Researcher: The target is a carrier domain-containing protein from Candidatus Paceibacterota: MTAAAAILAQVSNTIAEITGNDIEEVVAEALFEDDLGMSELELEKVIRTLNKKLGINLQLETVLSEGIEDVGALAQMVAEETELG

The starting antibody Fv is: VH: DVQLQESGPSLVKPSQTLSLTCSVTGDSITKYAWSWIRKFPGNRLEYMGFVVNPDLYFYNPSLKSRISITRDTSKNQYYLDLNSVTTEDTATYYCANGGLSYWGQGTLVTVSA VL: DIVLTQSPATLSVTPGNSVSLSCRASQSISNFLHWYQQKSHESPRLLIKYASTRLSGIPSRFSGSGSGTDFTLSINSVETEDFGMYFCQQLVSLPWTFGGGTKLEIK

This is the structural model for those sequences.
Amino acid sequence: MTAAAAILAQVSNTIAEITGNDIEEVVAEALFEDDLGMSELELEKVIRTLNKKLGINLQLETVLSEGIEDVGALAQMVAEETELG
Amino acid sequence: DVQLQESGPSLVKPSQTLSLTCSVTGDSITKYAWSWIRKFPGNRLEYMGFVVNPDLYFYNPSLKSRISITRDTSKNQYYLDLNSVTTEDTATYYCANGGLSYWGQGTLVTVSA
Amino acid sequence: DIVLTQSPATLSVTPGNSVSLSCRASQSISNFLHWYQQKSHESPRLLIKYASTRLSGIPSRFSGSGSGTDFTLSINSVETEDFGMYFCQQLVSLPWTFGGGTKLEIK
Repeated sequence: MTAAAAILAQVSNTIAEITGNDIEEVVAEALFEDDLGMSELELEKVIRTLNKKLGINLQLETVLSEGIEDVGALAQMVAEETELG
Repeated sequence: DVQLQESGPSLVKPSQTLSLTCSVTGDSITKYAWSWIRKFPGNRLEYMGFVVNPDLYFYNPSLKSRISITRDTSKNQYYLDLNSVTTEDTATYYCANGGLSYWGQGTLVTVSA
Repeated sequence: DIVLTQSPATLSVTPGNSVSLSCRASQSISNFLHWYQQKSHESPRLLIKYASTRLSGIPSRFSGSGSGTDFTLSINSVETEDFGMYFCQQLVSLPWTFGGGTKLEIK
């Protein structure tokens, strides 16, 4: 299990909370827009909520500029921000 | 810069709970992840686990239900509790940040009757 | 768990000579490998992140290479302060695991 896999549940739950998607749909391969129907505003809320829960400081601009488009990629970026890798 | 320091008993009897404290200065433990690692006699290192918050943590399966890693954000400390110790738990215990770039000095804990 | 096998277990070297330390993983870990130095009575010191990225303050005589399963820590022109234990660590799969170490000692 990767560090990103350990964090994935927290990321997926936060996405489900904010978007109203069933948790079963919020899998690592799910694309924010095409699979989950997430707006940029919802993504910003997810990032802000994760920052508060995990004590990190991700910026929406950084997520977008790095081309992060799916749940698993976000989980990997979160793992790096918590220094887990 | 972040500094970490372990504290706790140096001698614990078999079947007791080993309890250690890591005191963190230079940053808040509400940020990032915080780890425990131990080094056995013979230079074998074992990653024990991390805590981020009560809902996000990891414990090495080799330690199963014996391990707990918790924190007290008001004291900027986090803790290791290892239950039901045996002589095989004798090791130097280190606290470290999640990326293992900052380590405490280590504390030797001997488990002996 | 991912097993890291370090070789040799002990490496004797005259200061001024160069050495290479090997770390091999039981499965691919991409570049998710760190190298640590630990001298007697000290804590581990992180030298190299992600196979090849040297941390600030680490002398340029230390370098790392490799990807996948075969990794090397090179020390060009060993100095007397370099003697001690060296460990590799994988960070692709929890629990993170360490190699058994290579002891670098003076010949």

Where do they meet?

Modeller: The site spans the target's N-terminus and first helix (M1 to Q10), a helix end and loop (N51 to I56), and the C-terminal region (Q76, E81 to G85). H: and L: mark the antibody's heavy and light chains, each numbered sequentially; unprefixed residues are the target's. All structures and binding effects here are computed, not measured.

Researcher: The first trial is H:T30Y+H:Y32K+H:F50W. H:T30 grazes L54 and G55, H:Y32 bonds to L54's backbone and rests against T82 and E83, and H:F50 touches L84. What happens?

Modeller: Predicted binding is greatly improved, and this becomes the parent sequence. H:Y30 hydrogen-bonds to K52's backbone, H:K32 adds a G55 backbone bond and a salt bridge with E83, and the larger H:W50 reaches A6 as well as L84. Charge pairing and fuller packing probably both help, though no mutation is isolated.

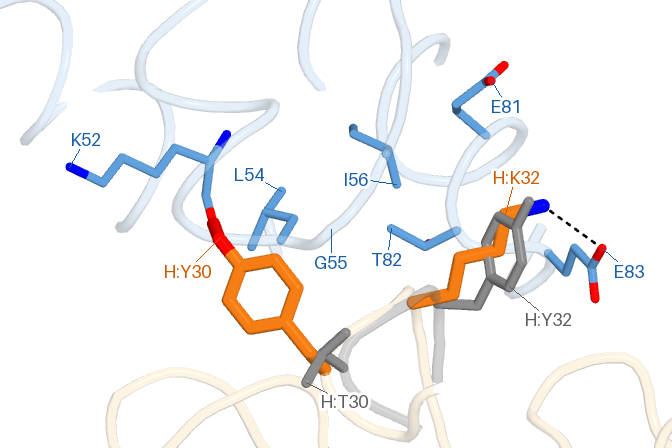
H:Y32K and H:T30Y near K52, L54, G55 and E83, with old side chains gray, new ones orange and target residues blue. Only one of the repeated predictions is pictured each time, with dashes for its possible hydrogen bonds; only those that persist from model to model count as bonds in the text.

Researcher: And H:I29V+H:K31H+L:V92G+L:S93E? H:I29 has no lasting contact, H:K31 brushes L54 and G55, L:V92 brushes M1 and T2, and L:S93 bonds to M1's backbone.

Modeller: This is a better predicted binder, and all four carry forward. H:H31 settles against G55, while L:E93 loses the M1 bond. The contacts leave the gain largely unexplained.

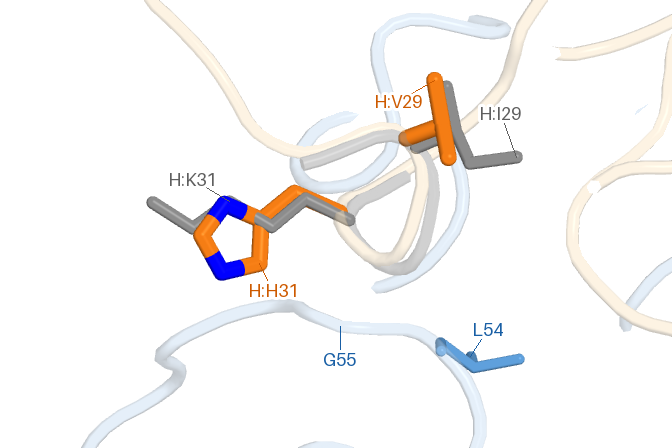
H:K31H and H:I29V with L54 and G55.

Researcher: What about H:W50V+H:G98K+H:G99Y? H:W50 covers A6 and L84, H:G98 skims E83 and L84, and H:G99 shares a backbone bond with E83.

Modeller: It is far less likely to bind, by the model, which finds no reliable placement. Valine offers less hydrophobic surface, and side chains replacing the glycines may crowd the target's tail.

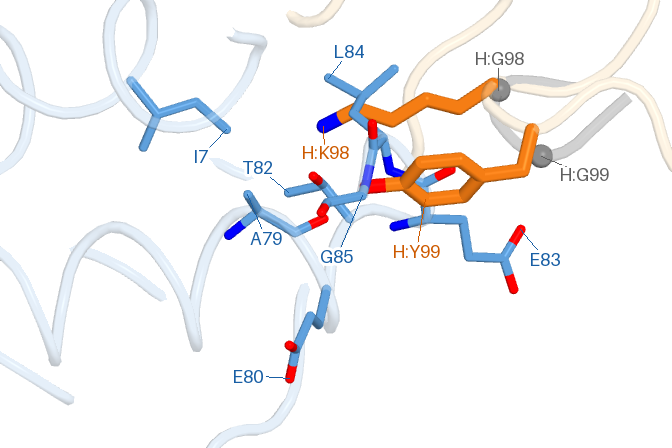
H:G99Y and H:G98K overlaid on the parent's pose near E83 and L84.

Researcher: In H:Y30D+H:N53V+H:N97R, the old residues hydrogen-bond to K52's backbone, K53's backbone and E83, respectively. How does it fare?

Modeller: The modelled interaction gets much weaker. H:R97 forms a salt bridge with E83, but the K52 and K53 bonds vanish, as do H:K32's backbone bonds. A new charge pair apparently cannot replace that grip on the target's main chain.

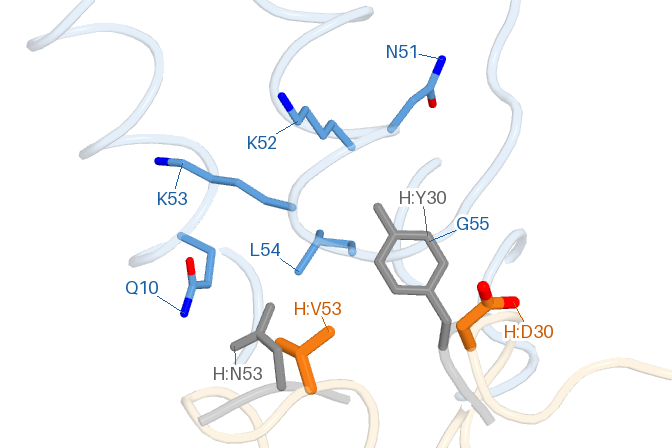
H:Y30D and H:N53V beside K52, K53 and L54.

Researcher: And L:F32K, where the phenylalanine just brushes G85?

Modeller: It is predicted to boost binding and joins the parent sequence. L:K32 hydrogen-bonds to G85's backbone, and H:N53 gains a bond to Q10. G85 ends the chain, so its carboxylate plausibly suits an amine better than an aromatic ring.

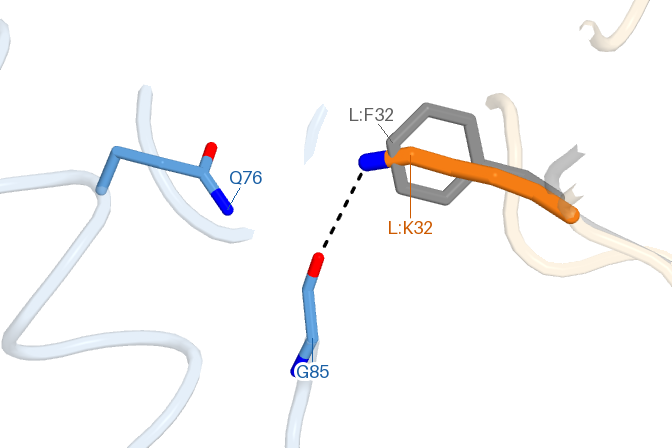
L:F32K with Q76 and G85.

Researcher: Take H:A33L+H:D55E+L:Y50F+L:L91M. H:A33 sits against L84; the others lightly touch Q10 (H:D55), G85 (L:Y50), and L84 and G85 (L:L91).

Modeller: Predicted binding is sharply reduced, with no dependable complex. Leucine may not fit where alanine already meets L84, but any of the four could contribute.

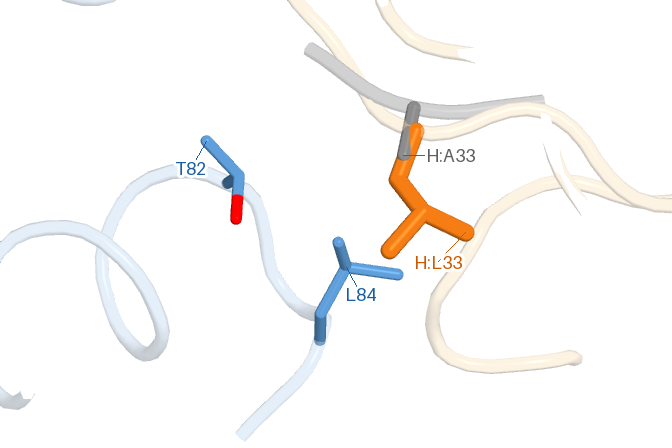
H:A33L overlaid on the parent's pose near T82 and L84.

Researcher: How about H:W50F+H:G99N+L:L94F? H:W50 covers A6 and L84, H:G99 now only skims E83, and L:L94 bonds to M1's backbone and touches T2.

Modeller: This is a much poorer predicted binder. It shifts to another patch, with both phenylalanines against E61 and H:N99 bonding to S65 and E66. The original fit seems disrupted.

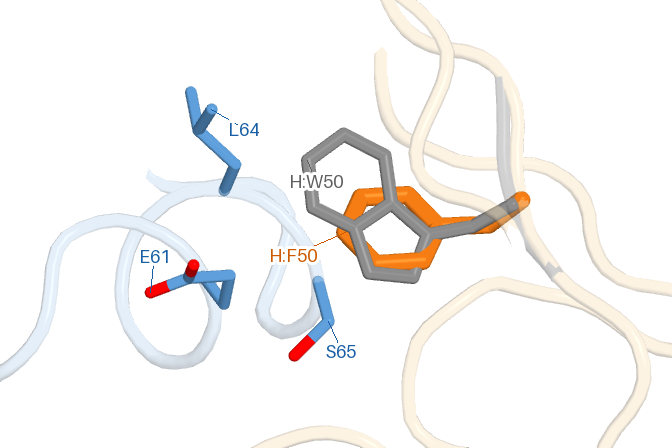
H:W50F near E61, L64 and S65, with the parent overlaid on the variant's pose.

Researcher: And H:V52T+H:G99A+L:L91I+L:L94F? H:V52 rests on L54, H:G99 and L:L91 graze the tail, and L:L94 holds M1 and T2.

Modeller: The model makes binding far less likely and settles on no arrangement. Threonine puts a hydroxyl against greasy L54, one possible cost among several.

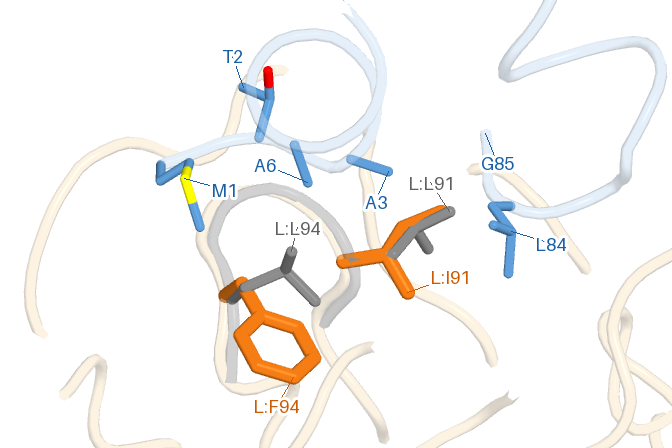
L:L94F and L:L91I overlaid on the parent's pose near M1, T2, L84 and G85.

Researcher: What of H:A33L+H:V52P+L:L91F+L:L94Y? H:A33 and L:L91 border L84, H:V52 meets L54, and L:L94 meets M1 and T2.

Modeller: These are predicted to diminish binding severely, leaving no trustworthy pose. Three larger side chains may overfill the space around L84, and proline could distort the heavy-chain loop.

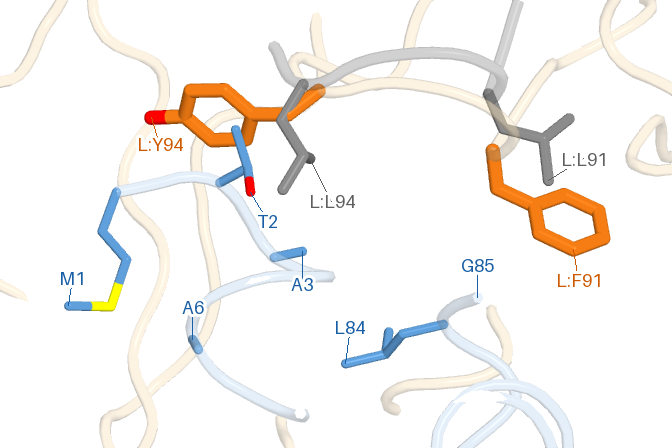
L:L94Y and L:L91F near M1, T2, L84 and G85.

Researcher: Consider H:K32R+H:W50F+L:I29V. H:K32 binds L54, G55 and E83, H:W50 covers A6 and L84, and L:I29 has no regular contact.

Modeller: Predicted binding is reduced. Arginine keeps all of lysine's contacts, but H:F50 misses A6, and the H:N53 bond to Q10 and L:L94 contact with T2 disappear. The smaller ring is a plausible cause.

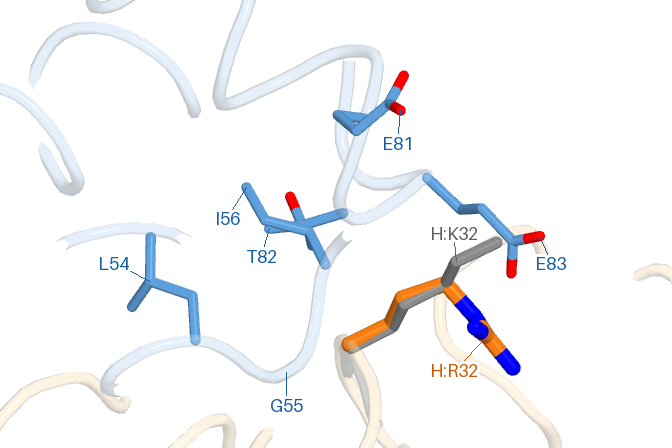
H:K32R with L54, G55, T82 and E83.

Researcher: And H:N53Q+L:Y50T+L:L94Y+L:W96L? H:N53 bonds to Q10 and K53, L:Y50 grazes G85, L:L94 holds M1 and T2, and L:W96 lies against L84.

Modeller: The modelled interaction becomes far weaker. H:Q53 keeps both bonds and L:Y94 reaches A3, but L:T50 and L:L96 lose the target, and H:L56 leaves I7. Uncovering hydrophobic L84 probably contributes.

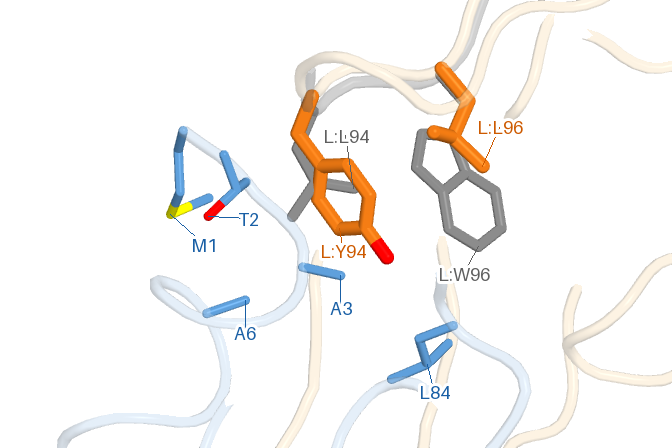
L:L94Y and L:W96L near M1, A3 and L84.

Researcher: What does H:V52F+H:D55F+H:N97K do? H:V52 touches L54, while H:D55 and H:N97 only brush Q10 and E83, respectively.

Modeller: It gives a far poorer predicted binder with no credible pose. Phenylalanine may be too bulky beside L54.

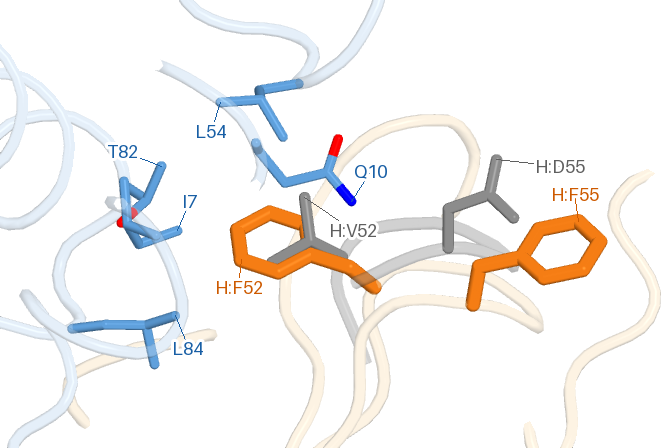
H:V52F and H:D55F near I7, Q10 and L54.

Researcher: And H:K32N+H:G99E+L:L94F? H:K32 pairs with E83 and bonds to L54 and G55, H:G99 skims E83, and L:L94 holds the N-terminus.

Modeller: By the model, it is much less likely to bind, and its placement is uncertain. Removing a positive charge and adding a negative one near E83 could turn attraction into repulsion.

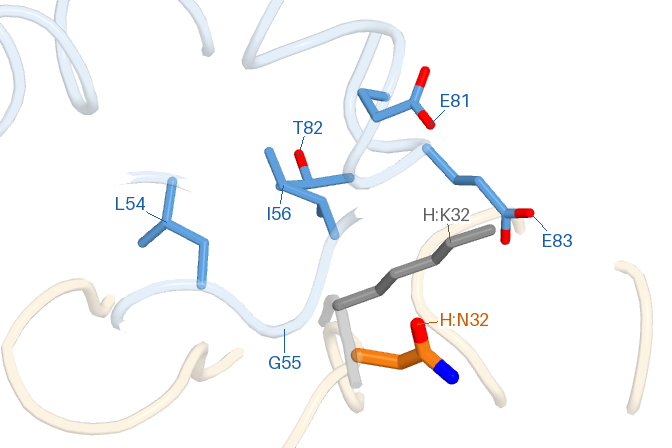
H:K32N overlaid on the parent's pose near L54, G55 and E83.

Researcher: H:K32H+H:G99N+L:E93S changes those same heavy-chain positions beside E83, plus a glutamate grazing M1. What is predicted?

Modeller: Predicted binding falls steeply. H:N99 bonds to E83's backbone and L:S93 to M1's, but H:H32, likely neutral, loses the salt bridge and both backbone bonds. Those losses seem to outweigh the gains.

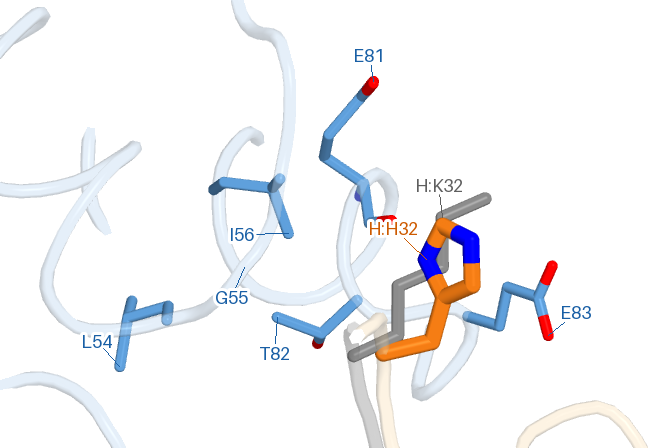
H:K32H with L54, G55, T82 and E83.

Researcher: How about H:D55E+L:E93Q+L:L94I? H:D55 brushes Q10, L:E93 brushes M1, and L:L94 holds M1 and T2.

Modeller: The modelled interaction gets weaker. L:Q93 leans on M1 and L:I94 spreads across M1 to A3, but H:W50 loses A6. Extra N-terminal contact may come at the expense of the tryptophan's fit.

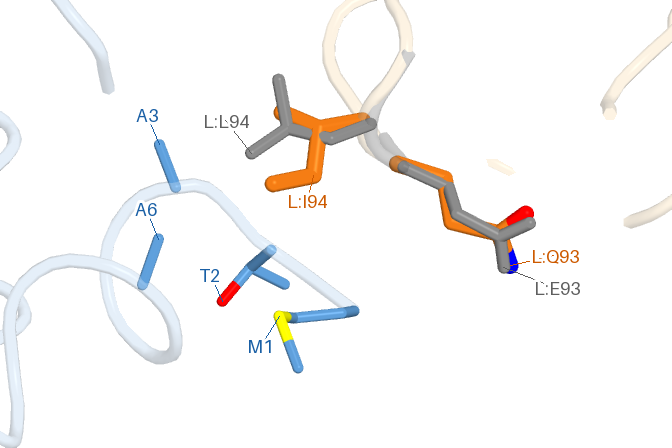
L:L94I and L:E93Q with M1, T2, A3 and A6.

Researcher: And H:V52L alone, replacing the valine against L54?

Modeller: That single mutation is predicted to diminish binding greatly. Leucine touches I7, T82 and L84 as well as L54, so more contacts need not mean a better fit. It probably crowds a space suited to valine, consistent with the phenylalanine trial.

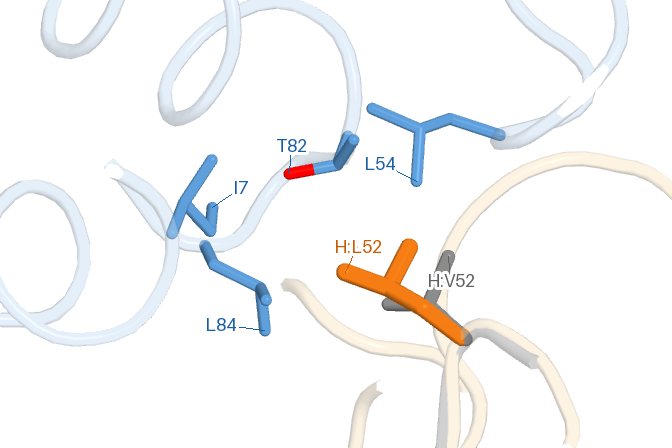
H:V52L among I7, L54, T82 and L84.

Researcher: What about L:K32L+L:L94F+L:W96V? The old residues meet G85's backbone, M1 and T2, and L84, respectively.

Modeller: It is a poorer predicted binder. L:L32 and L:V96 lose the target, and H:N53 releases Q10. L:F94 reaches A3, A6 and L84, perhaps partly replacing the tryptophan.

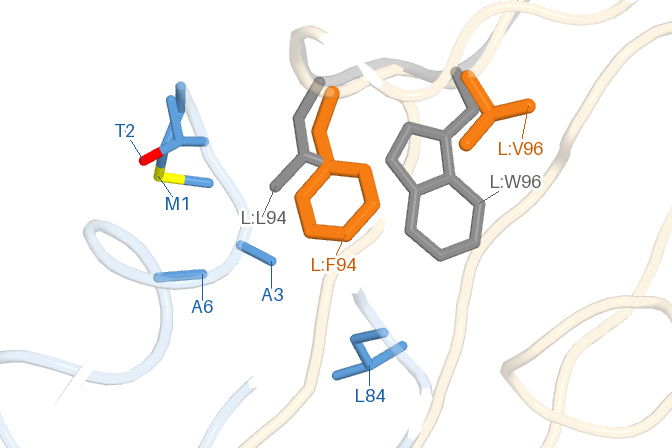
L:L94F and L:W96V near M1, A3, A6 and L84.

Researcher: Which design is best overall?

Modeller: The one combining H:I29V+H:T30Y+H:K31H+H:Y32K+H:F50W with L:F32K+L:V92G+L:S93E. It is a far better predicted binder than the start, with a confidently modelled interface: VH: DVQLQESGPSLVKPSQTLSLTCSVTGDSVYHKAWSWIRKFPGNRLEYMGWVVNPDLYFYNPSLKSRISITRDTSKNQYYLDLNSVTTEDTATYYCANGGLSYWGQGTLVTVSA VL: DIVLTQSPATLSVTPGNSVSLSCRASQSISNKLHWYQQKSHESPRLLIKYASTRLSGIPSRFSGSGSGTDFTLSINSVETEDFGMYFCQQLGELPWTFGGGTKLEIK

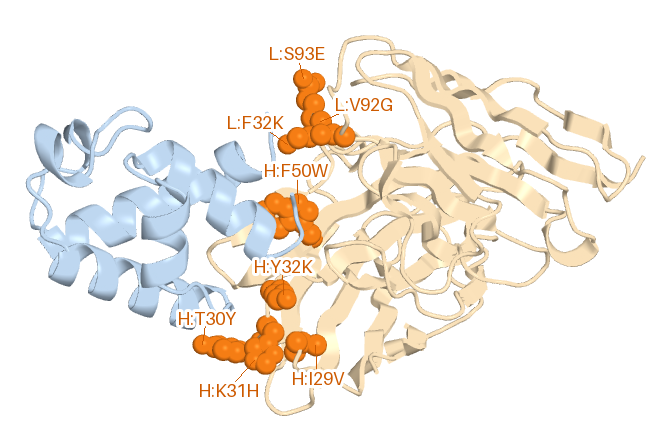
The final complex, with the target pale blue, the binder pale orange and side chains differing from the start as orange spheres.

Researcher: So what does this target want?

Modeller: The predictions favor lysines facing its acidic tail: H:K32 at E83 and L:K32 at G85. They favor enclosing L84 with large aromatic H:W50 and L:W96 and small H:A33, with compact H:V52 against L54 and hydrophobic H:L56 against I7. Hydrogen bonds complete the site: H:Y30 to K52, H:N53 to K53 and Q10, H:K32 to L54 and G55, and L:L94 to M1.

They disfavor enlarging H:V52, shrinking either tryptophan, removing the positive charges, and replacing H:A33 or H:G99 with anything bigger. Only the benefit of L:F32K and the cost of H:V52L are isolated; the rest is inferred from combined mutations.